# Reshaping a minibinder against dCTP deaminase

A histidine stands among phenylalanines on the strands of a eukaryotic dCTP deaminase, offering hydrogen bonds in otherwise oily surroundings. This surface is the target of a three-helix minibinder of 79 residues. All structures and binding effects described here are computed, not measured.

Target sequence: MSVLSRDEILKSLASGEIKITPGYEEKSIGAASIDLTLSNEFRVFKKRDNNDTIIVSESINYQDFSDFSLLKEGERFILEPGHMCLGITEETIELSPKLCGLLEGRSRFARMGLFVHISAGFMNPGIKNRQVLEIFNASSNRLELVPGTKICQFVFMELKGTAVYHGRFENNKL

Starting binder sequence: SNEELAAVFENIAKIFQQKADESTNPEWKRELERFAKQFKGFAQRFAEAKSDEEGDPIFAEADAVLRDAERFLMFIQSQ

Backbone model:
């Protein structure tokens, strides 16, 4: 399994084997990864203080337990201590059948008590989607989440062979 | 640093213990207390780690447990 270096990421962007919409900044490409950006779209989990019954099934949808929040320019999302929210990357990543990837939160935020997890960290070949982020404030402080922050990093890997993912989630949204 | 991570996981343990104290469901309370105990253990292991090489595998394990704990919180909220 081969991880793409900076030069190989750049080659893949030039060839169209990696497509990033709406775009990327060259400074976001590290030695073997690219940083992805927190968008202005969030979901807040509802406060549970009633007797609602929720049916757990394969079709369970987090939208039933959360409220959508779209931030206006300049607004910040306030995440209280011990609370979770969902975010989503600004970038849509499209991978050729030769590539897959891993997406993970940046360790520097974990040291300040902000944990960013991805529901499925492995990115299948041939995907075209944005990435949903599970964000937890493990600090004692209120945290302000700023749209535009480089919140996670994507590592590209070559498959041995080719494949195309045909899953039920071809285009993630909150 | 490992010292910073020890403080972070000590606080996570307190968060989960507080959530356990607030829970009226005895099974949920037990699971939340189990998570709190695990996070307190990780905080102690970070405090004892002398280098990044010792701390990095502890962090990987602790992060995985935190991911499970967060999903348990989402499960509780879905009930």
């Amino acid at each position: 399994m081969s991880v793409l270096s900076r030069d190989e990421i750049l080659k893949s962007l030039a060839s169209g084997e990696i497509k990033i919409t709406p775009g990327y900044e060259e400074k976001s490409i590290g030695a073997a990864s690219i940083d992805l950006t927190l968008s202005n779209e969030f979901r807040v989990f509802k406060k549970r203080d009633n007797n609602d019954t929720i049916i757990v099934s394969e079709s369970i949808n987090y939208q039933d337990f959360s409220d959508f929040s779209l931030l206006k320019e300049g607004e910040r999302f306030i995440l209280e201590p011990g609370h979770m929210c969902l975010g989503i990357t600004e970038e849509t990543i499209e991978l050729s059948p030769k590539l897959c990837g891993l997406l993970e939160g940046r360790s520097r935020f974990a040291r300040m008590g902000l944990f960013v997890h991805i529901s499925a960290g492995f990115m299948n070949p041939g995907i075209k989607n944005r990435q949903v982020l599970e964000i937890f404030n493990a600090s004692s402080n209120r945290l302000e989440l700023v749209p535009g922050t480089k919140i996670c990093q994507f590592v590209f890997m070559e498959l041995k062979g080719t494949a195309v993912y045909h899953g039920r989630f071809e285009n993630n949204k909150l | 640093s490992n010292e910073e991570l020890a403080a972070v996981f000590e606080n996570i343990a307190k968060i989960f213990q507080q959530k356990a104290d607030e829970s009226t469901n005895p099974e949920w309370k037990r699971e939340l207390e189990r998570f709190a105990k695990q996070f307190k253990g990780f905080a102690q292991r970070f405090a004892e780690a002398k280098s990044d090489e010792e701390g990095d595998p502890i962090f990987a394990e602790a992060d995985a447990v935190l991911r499970d704990a967060e999903r348990f919180l989402m499960f509780i909220q879905s009930q």

The binder's third helix runs past that histidine, target His117, and its neighbours Phe115 and Phe136, ending in a short tail near target Phe45. The first helix lies against target Phe115 and the loop from Ala138 to Ser140. Each design is made from, and compared with, the parent sequence, meaning the best one so far.

## The helices and their supporting positions

The first design carries N11H, which is predicted to weaken binding. Binder Asn11 hydrogen-bonds to target Ser140 and to the backbone of Ala138 and Ser139. With histidine, the complex cannot be modelled reliably, so its contacts are unknown. A plausible inference is that the bulkier ring cannot reproduce the small amide's fit against the loop.

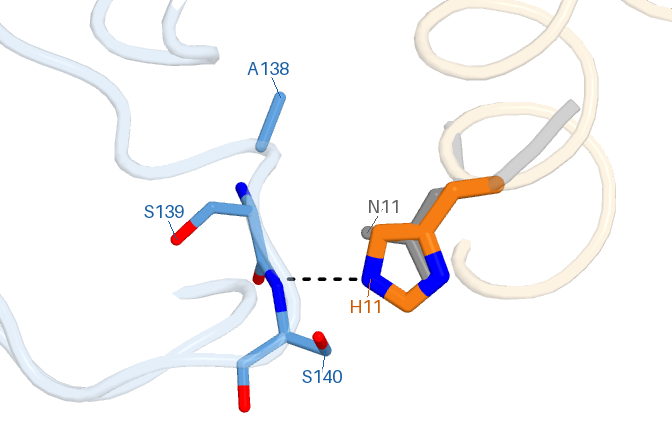
N11H beside target Ala138, Ser139 and Ser140, with the old side chain in gray, the new one in orange and target residues in blue. Only one of the repeated predictions is pictured each time, with dashes for its possible hydrogen bonds; the text goes by what most predictions agree on, which may be fewer bonds.

With M74R, in the third helix, computed binding goes down. Binder Met74 rests on target Phe45 and Met84; arginine keeps both and adds a salt bridge to Glu134. However, binder Arg71 loses its hydrogen bond to the target Ser119 backbone, and binder Asn11 its bond to Ser140. Since Arg71 already pairs with Glu134, another arginine may disturb more than it adds. Met74 stays.

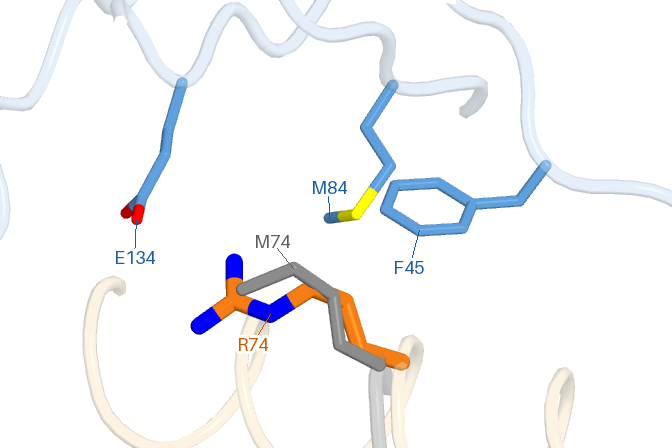
M74R with target Phe45, Met84 and Glu134.

The tail mutation Q77E leaves computed binding about the same. Glutamine and glutamate both lie against target Phe45, suggesting that their shared shape matters more than charge in this pose. The parent sequence keeps Gln77.

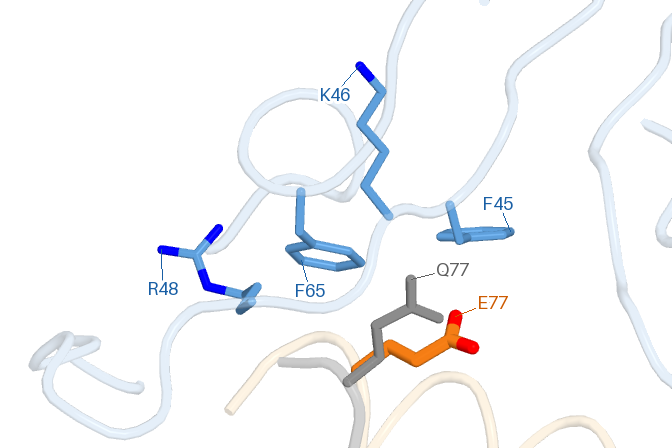
Q77E near target Phe45, Lys46, Arg48 and Phe65.

W28F+D56E is predicted to strengthen binding, and both mutations are carried forward. Neither binder position, 28 in the second helix or 56 in the third, has a steady contact with the target before or after. The contacts do not explain the gain, and neither mutation can be credited alone.

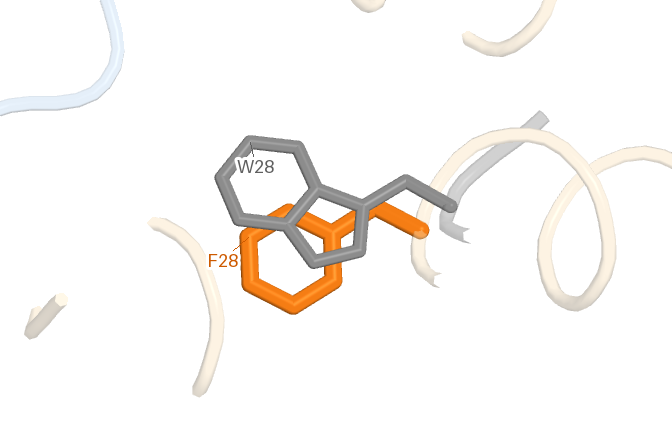
W28F, with no target residue close enough to be drawn.

## The tail and the adjoining turns of the third helix

With S78M, the modelled interface improves. Binder Ser78 only grazes target Ile54, whereas methionine settles against Ile54 and Phe65, and its backbone hydrogen-bonds to target Arg48. Binder Arg71 also gains a bond to the target Ile118 backbone. A long, flexible, nonpolar side chain probably reaches hydrophobic surface that serine is too short to cover. Met78 joins the parent sequence.

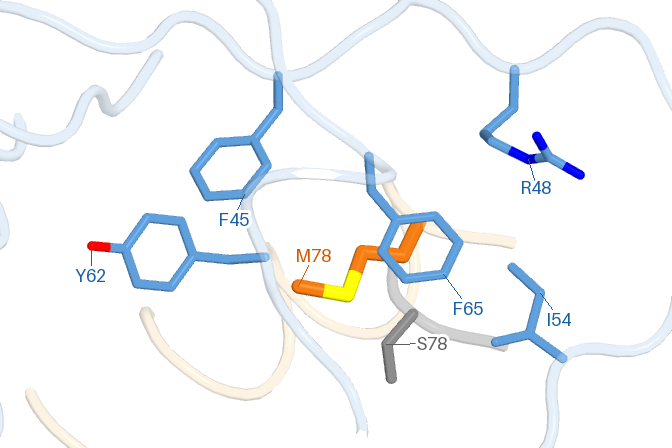
S78M among target Phe45, Arg48, Ile54, Tyr62 and Phe65.

The L73M design is inferior by the score and is set aside. Binder Leu73 makes only glancing contact with target Met84 and Phe136, and methionine packs against both. Yet the hydrogen bonds from binder Arg71 to target Ile118 and from binder Met78 to target Arg48 disappear. Closer packing at one position may shift the helix enough to cost bonds elsewhere, so always inspect the whole interface.

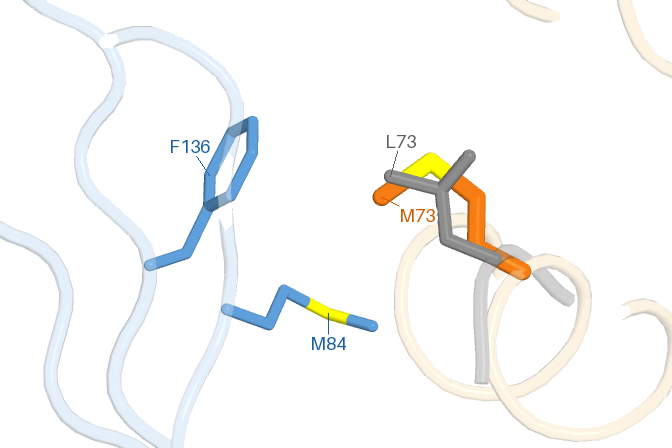
L73M facing target Met84 and Phe136.

Q79N shortens the last side chain by one carbon, and computed binding goes up. Binder Gln79 hydrogen-bonds through its backbone to target Arg48; asparagine instead sits against target His83 and bonds to the Met84 backbone. The tail rearranges too: binder Gln77 takes over from Met78 both a hydrogen bond to Arg48 and contact with Phe65. The shorter amide appears to give the tail a more favorable anchorage, and Asn79 is kept.

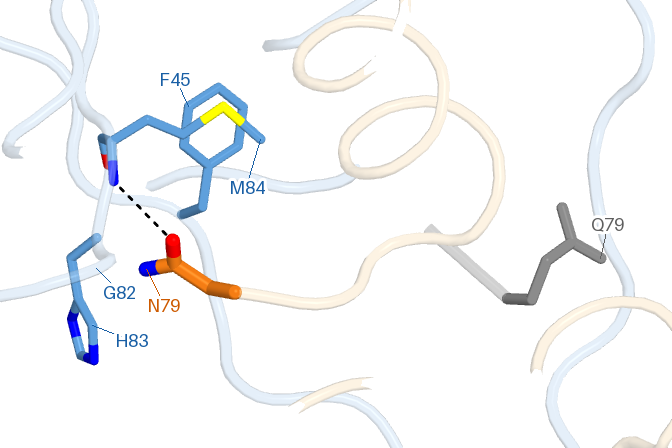
Q79N with target Phe45, Gly82, His83 and Met84, the old binder laid onto the new pose.

Q77M is predicted to be harmful. Binder Gln77 now bonds to target Arg48 and lies against it and Phe65, while methionine, lacking the amide, rests on Phe45. Binder Asn79 also loses its hold on target His83 and Met84, and new packing along the helices does not compensate. Gln77 is retained. It seems to support the rearranged tail, a role it did not have when glutamate was tried.

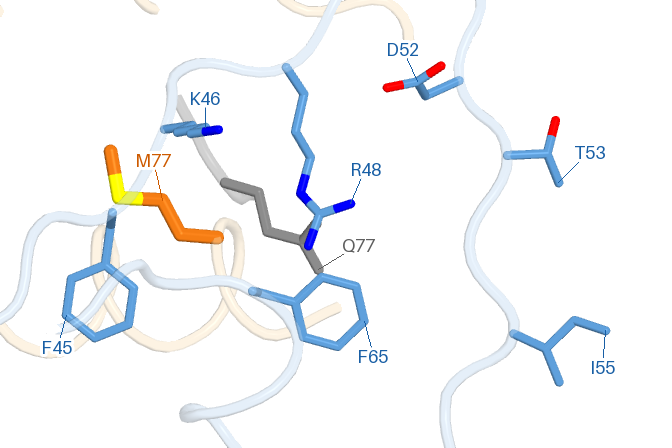
Q77M amid target residues including Phe45, Arg48 and Phe65.

R71H makes no appreciable difference to predicted binding. The salt bridge between binder Arg71 and target Glu134 becomes a hydrogen bond from histidine. Either kind of polar partner apparently serves this carboxylate, and the parent sequence is unchanged.

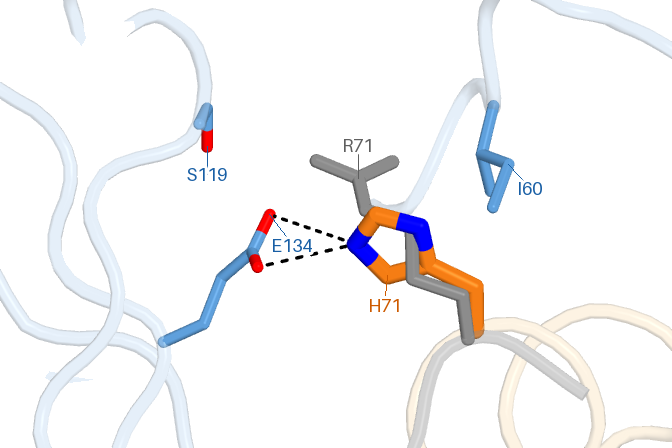
R71H near target Ile60, Ser119 and Glu134.

With I76V, the modelled interface deteriorates sharply. Binder Ile76 only brushes target Ile54, and the smaller valine has no lasting target contact. Next door, binder Gln77 loses target Arg48 and Phe65, although Met78 regains Phe65. Isoleucine, which stays, may help position the tail where it leaves the helix. A light contact is no guarantee that a residue is dispensable.

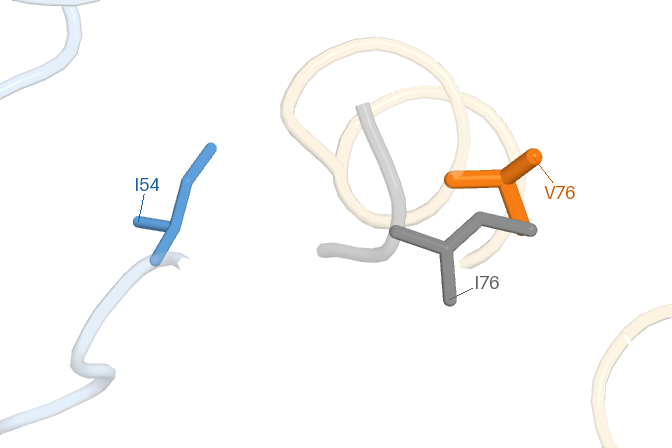
I76V beside target Ile54.

## The aromatic patches and their borders

F59I is predicted to weaken binding greatly and is dropped. Binder Phe59, early in the third helix, covers target Ala110 and Phe115, whereas isoleucine merely skims Arg111. Contacts of binder Ile15 with target Phe136 and binder Gln77 with target Phe65 also vanish. A branched aliphatic side chain probably lacks the reach and flat face of the ring, despite being hydrophobic too.

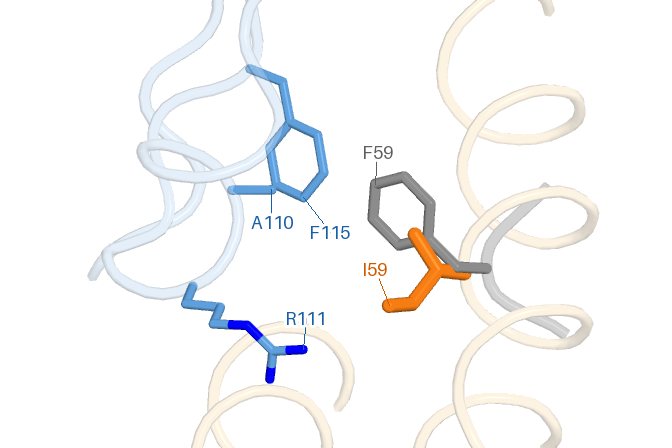
F59I with target Ala110, Arg111 and Phe115.

The I12Y+M74F+N79L design is far inferior by the score. In the parent sequence, binder Ile12 touches target Phe115 and Ala138, Met74 touches Phe45 and Met84, and Asn79 engages His83 and the Met84 backbone. The new design yields no trustworthy placement on the target. Larger rings could crowd the interface, and leucine has no side-chain hydrogen bond to offer, but the blame cannot be apportioned. None of these mutations is kept.

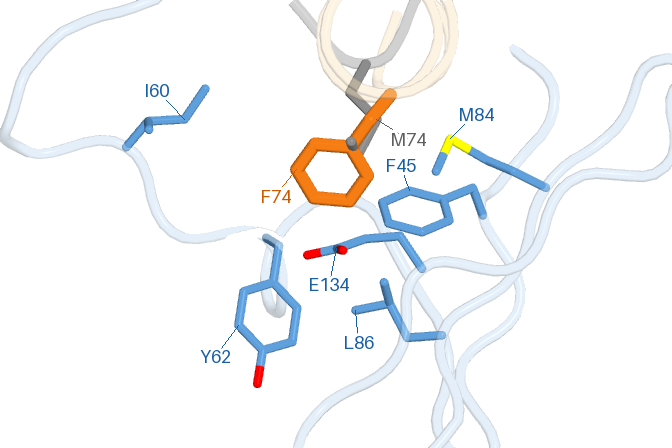
M74F among target residues including Phe45, Met84 and Glu134.

Computed binding goes up with I12A+P57A+R67K, which becomes the parent sequence. Binder Ala12 gives up isoleucine's packing on target Phe115 and scarcely reaches Ala138, while position 57 has no steady target contact as either residue. Binder Lys67 keeps arginine's contact with target His117, adds Ser119, and hydrogen-bonds to the backbone of Ile118 and Ser119.

The first helix adjusts as well: binder Leu5 gains target Ala110, Asn11 trades its Ser140 hydrogen bond for packing against Ser139 and Ser140, and Ile15 leaves Phe136. Binder Glu70 no longer sits close to the like charge of target Glu134. Lysine's amino group suits backbone carbonyls, and alanine generally favors a helix more than proline does, but this design cannot separate the contributions.

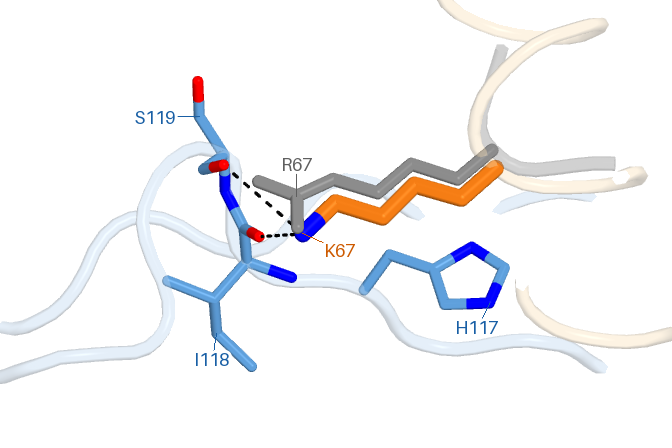
R67K alongside target His117, Ile118 and Ser119.

## Polar contacts from the tail to the central histidine

N79Q is predicted to weaken binding. Binder Asn79 lies against target Phe45 and His83 and bonds to the Met84 backbone; glutamine exchanges all this for a faint touch on Ile54. Binder Lys19 and Leu73 gain packing on target Gly82 and Phe136, respectively, while Leu5 loses Ala110. Asparagine is thus favored in both directions of the swap, suggesting that the amide's reach matters, and it stays.

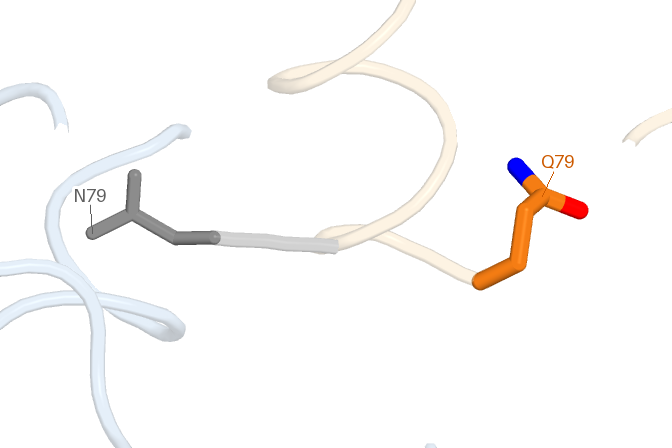
N79Q, with the old binder laid onto the new pose and no target residue near enough to be drawn.

R71H, made in the current parent sequence, is predicted to be harmless but brings no clear gain. Binder Arg71 has a hydrogen bond to target Ser119 and a salt bridge to Glu134. Histidine packs against both and hydrogen-bonds to Glu134, while binder Glu70 again comes close to that carboxylate. The changes seem to balance, and arginine remains.

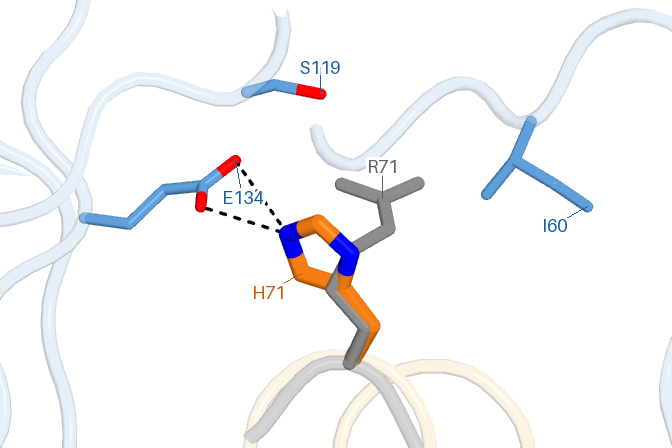
R71H with target Ile60, Ser119 and Glu134.

With L5W+E70M+N79Q, the modelled interface deteriorates, and the design is not adopted. Binder Trp5 meets the same target residues as leucine, Ala110 and Arg111. Binder Met70 spreads over target Met84, His117, Glu134, Ile135 and Phe136 but lacks glutamate's hydrogen bond to His117, and binder Lys67 loses target Ser119. Binder Gln79 abandons asparagine's contacts and only brushes target Arg48 and Ile54. Because N79Q is unfavorable alone, this result cannot establish whether the other mutations help or hurt.

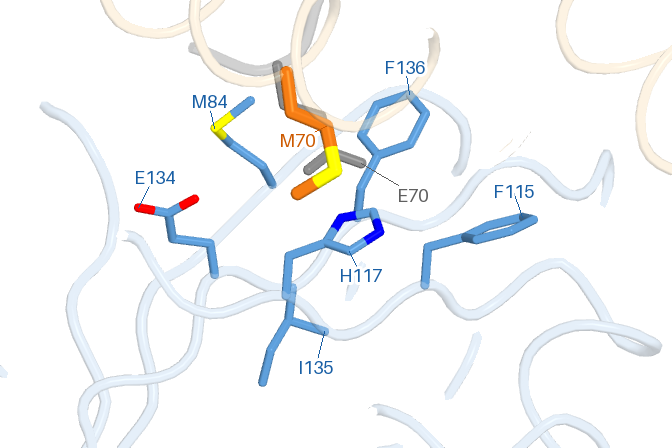
E70M among target Met84, Phe115, His117, Glu134, Ile135 and Phe136.

## The whole interface

The best design carries I12A+W28F+D56E+P57A+R67K+S78M+Q79N. It is far superior to the start by the score, and its interface is predicted with confidence.

Final binder sequence: SNEELAAVFENAAKIFQQKADESTNPEFKRELERFAKQFKGFAQRFAEAKSDEEGEAIFAEADAVLKDAERFLMFIQMN

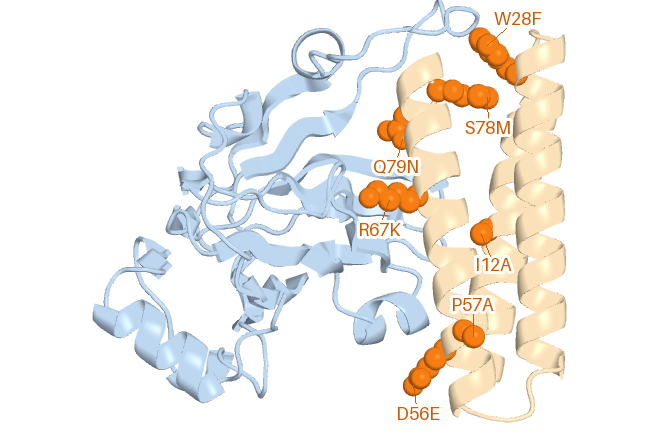
The final complex, with the target in pale blue, the binder in pale orange and side chains that differ from the start as orange spheres.

The predictions favor a binder that covers target Ala110, Phe115 and Phe136 with nonpolar side chains. The clearest case is binder Phe59, whose ring is strongly preferred to isoleucine. Binder Leu5, Val8, Phe9, Phe16 and Leu66 complete this cover, though none is tested alone. Toward the tail, the predictions favor binder Met74 on target Phe45 and Met84, and binder Ile76 on target Ile54, which binder Phe28 also reaches in the final model. Methionine is preferred to serine at binder position 78, although its initial contacts do not persist.

Polar groups are favored where their length matches a partner: binder Asn11 at the target Ala138 and Ser139 backbone, Gln77 at target Arg48, and Asn79 at the target Met84 backbone. Binder Asp63 and Glu70 hydrogen-bond to target His117, and Lys67, adopted as part of a group, reaches the backbone just beyond it. Opposite target Glu134, binder position 71 accepts either arginine or histidine.

In the binder, the predictions argue against losing the ring at 59, shortening Ile76, lengthening Asn79, or replacing the amides at 11 and 77 with histidine and methionine, respectively. They also disfavor Met73 and Arg74, which add local contacts while hydrogen bonds elsewhere are lost.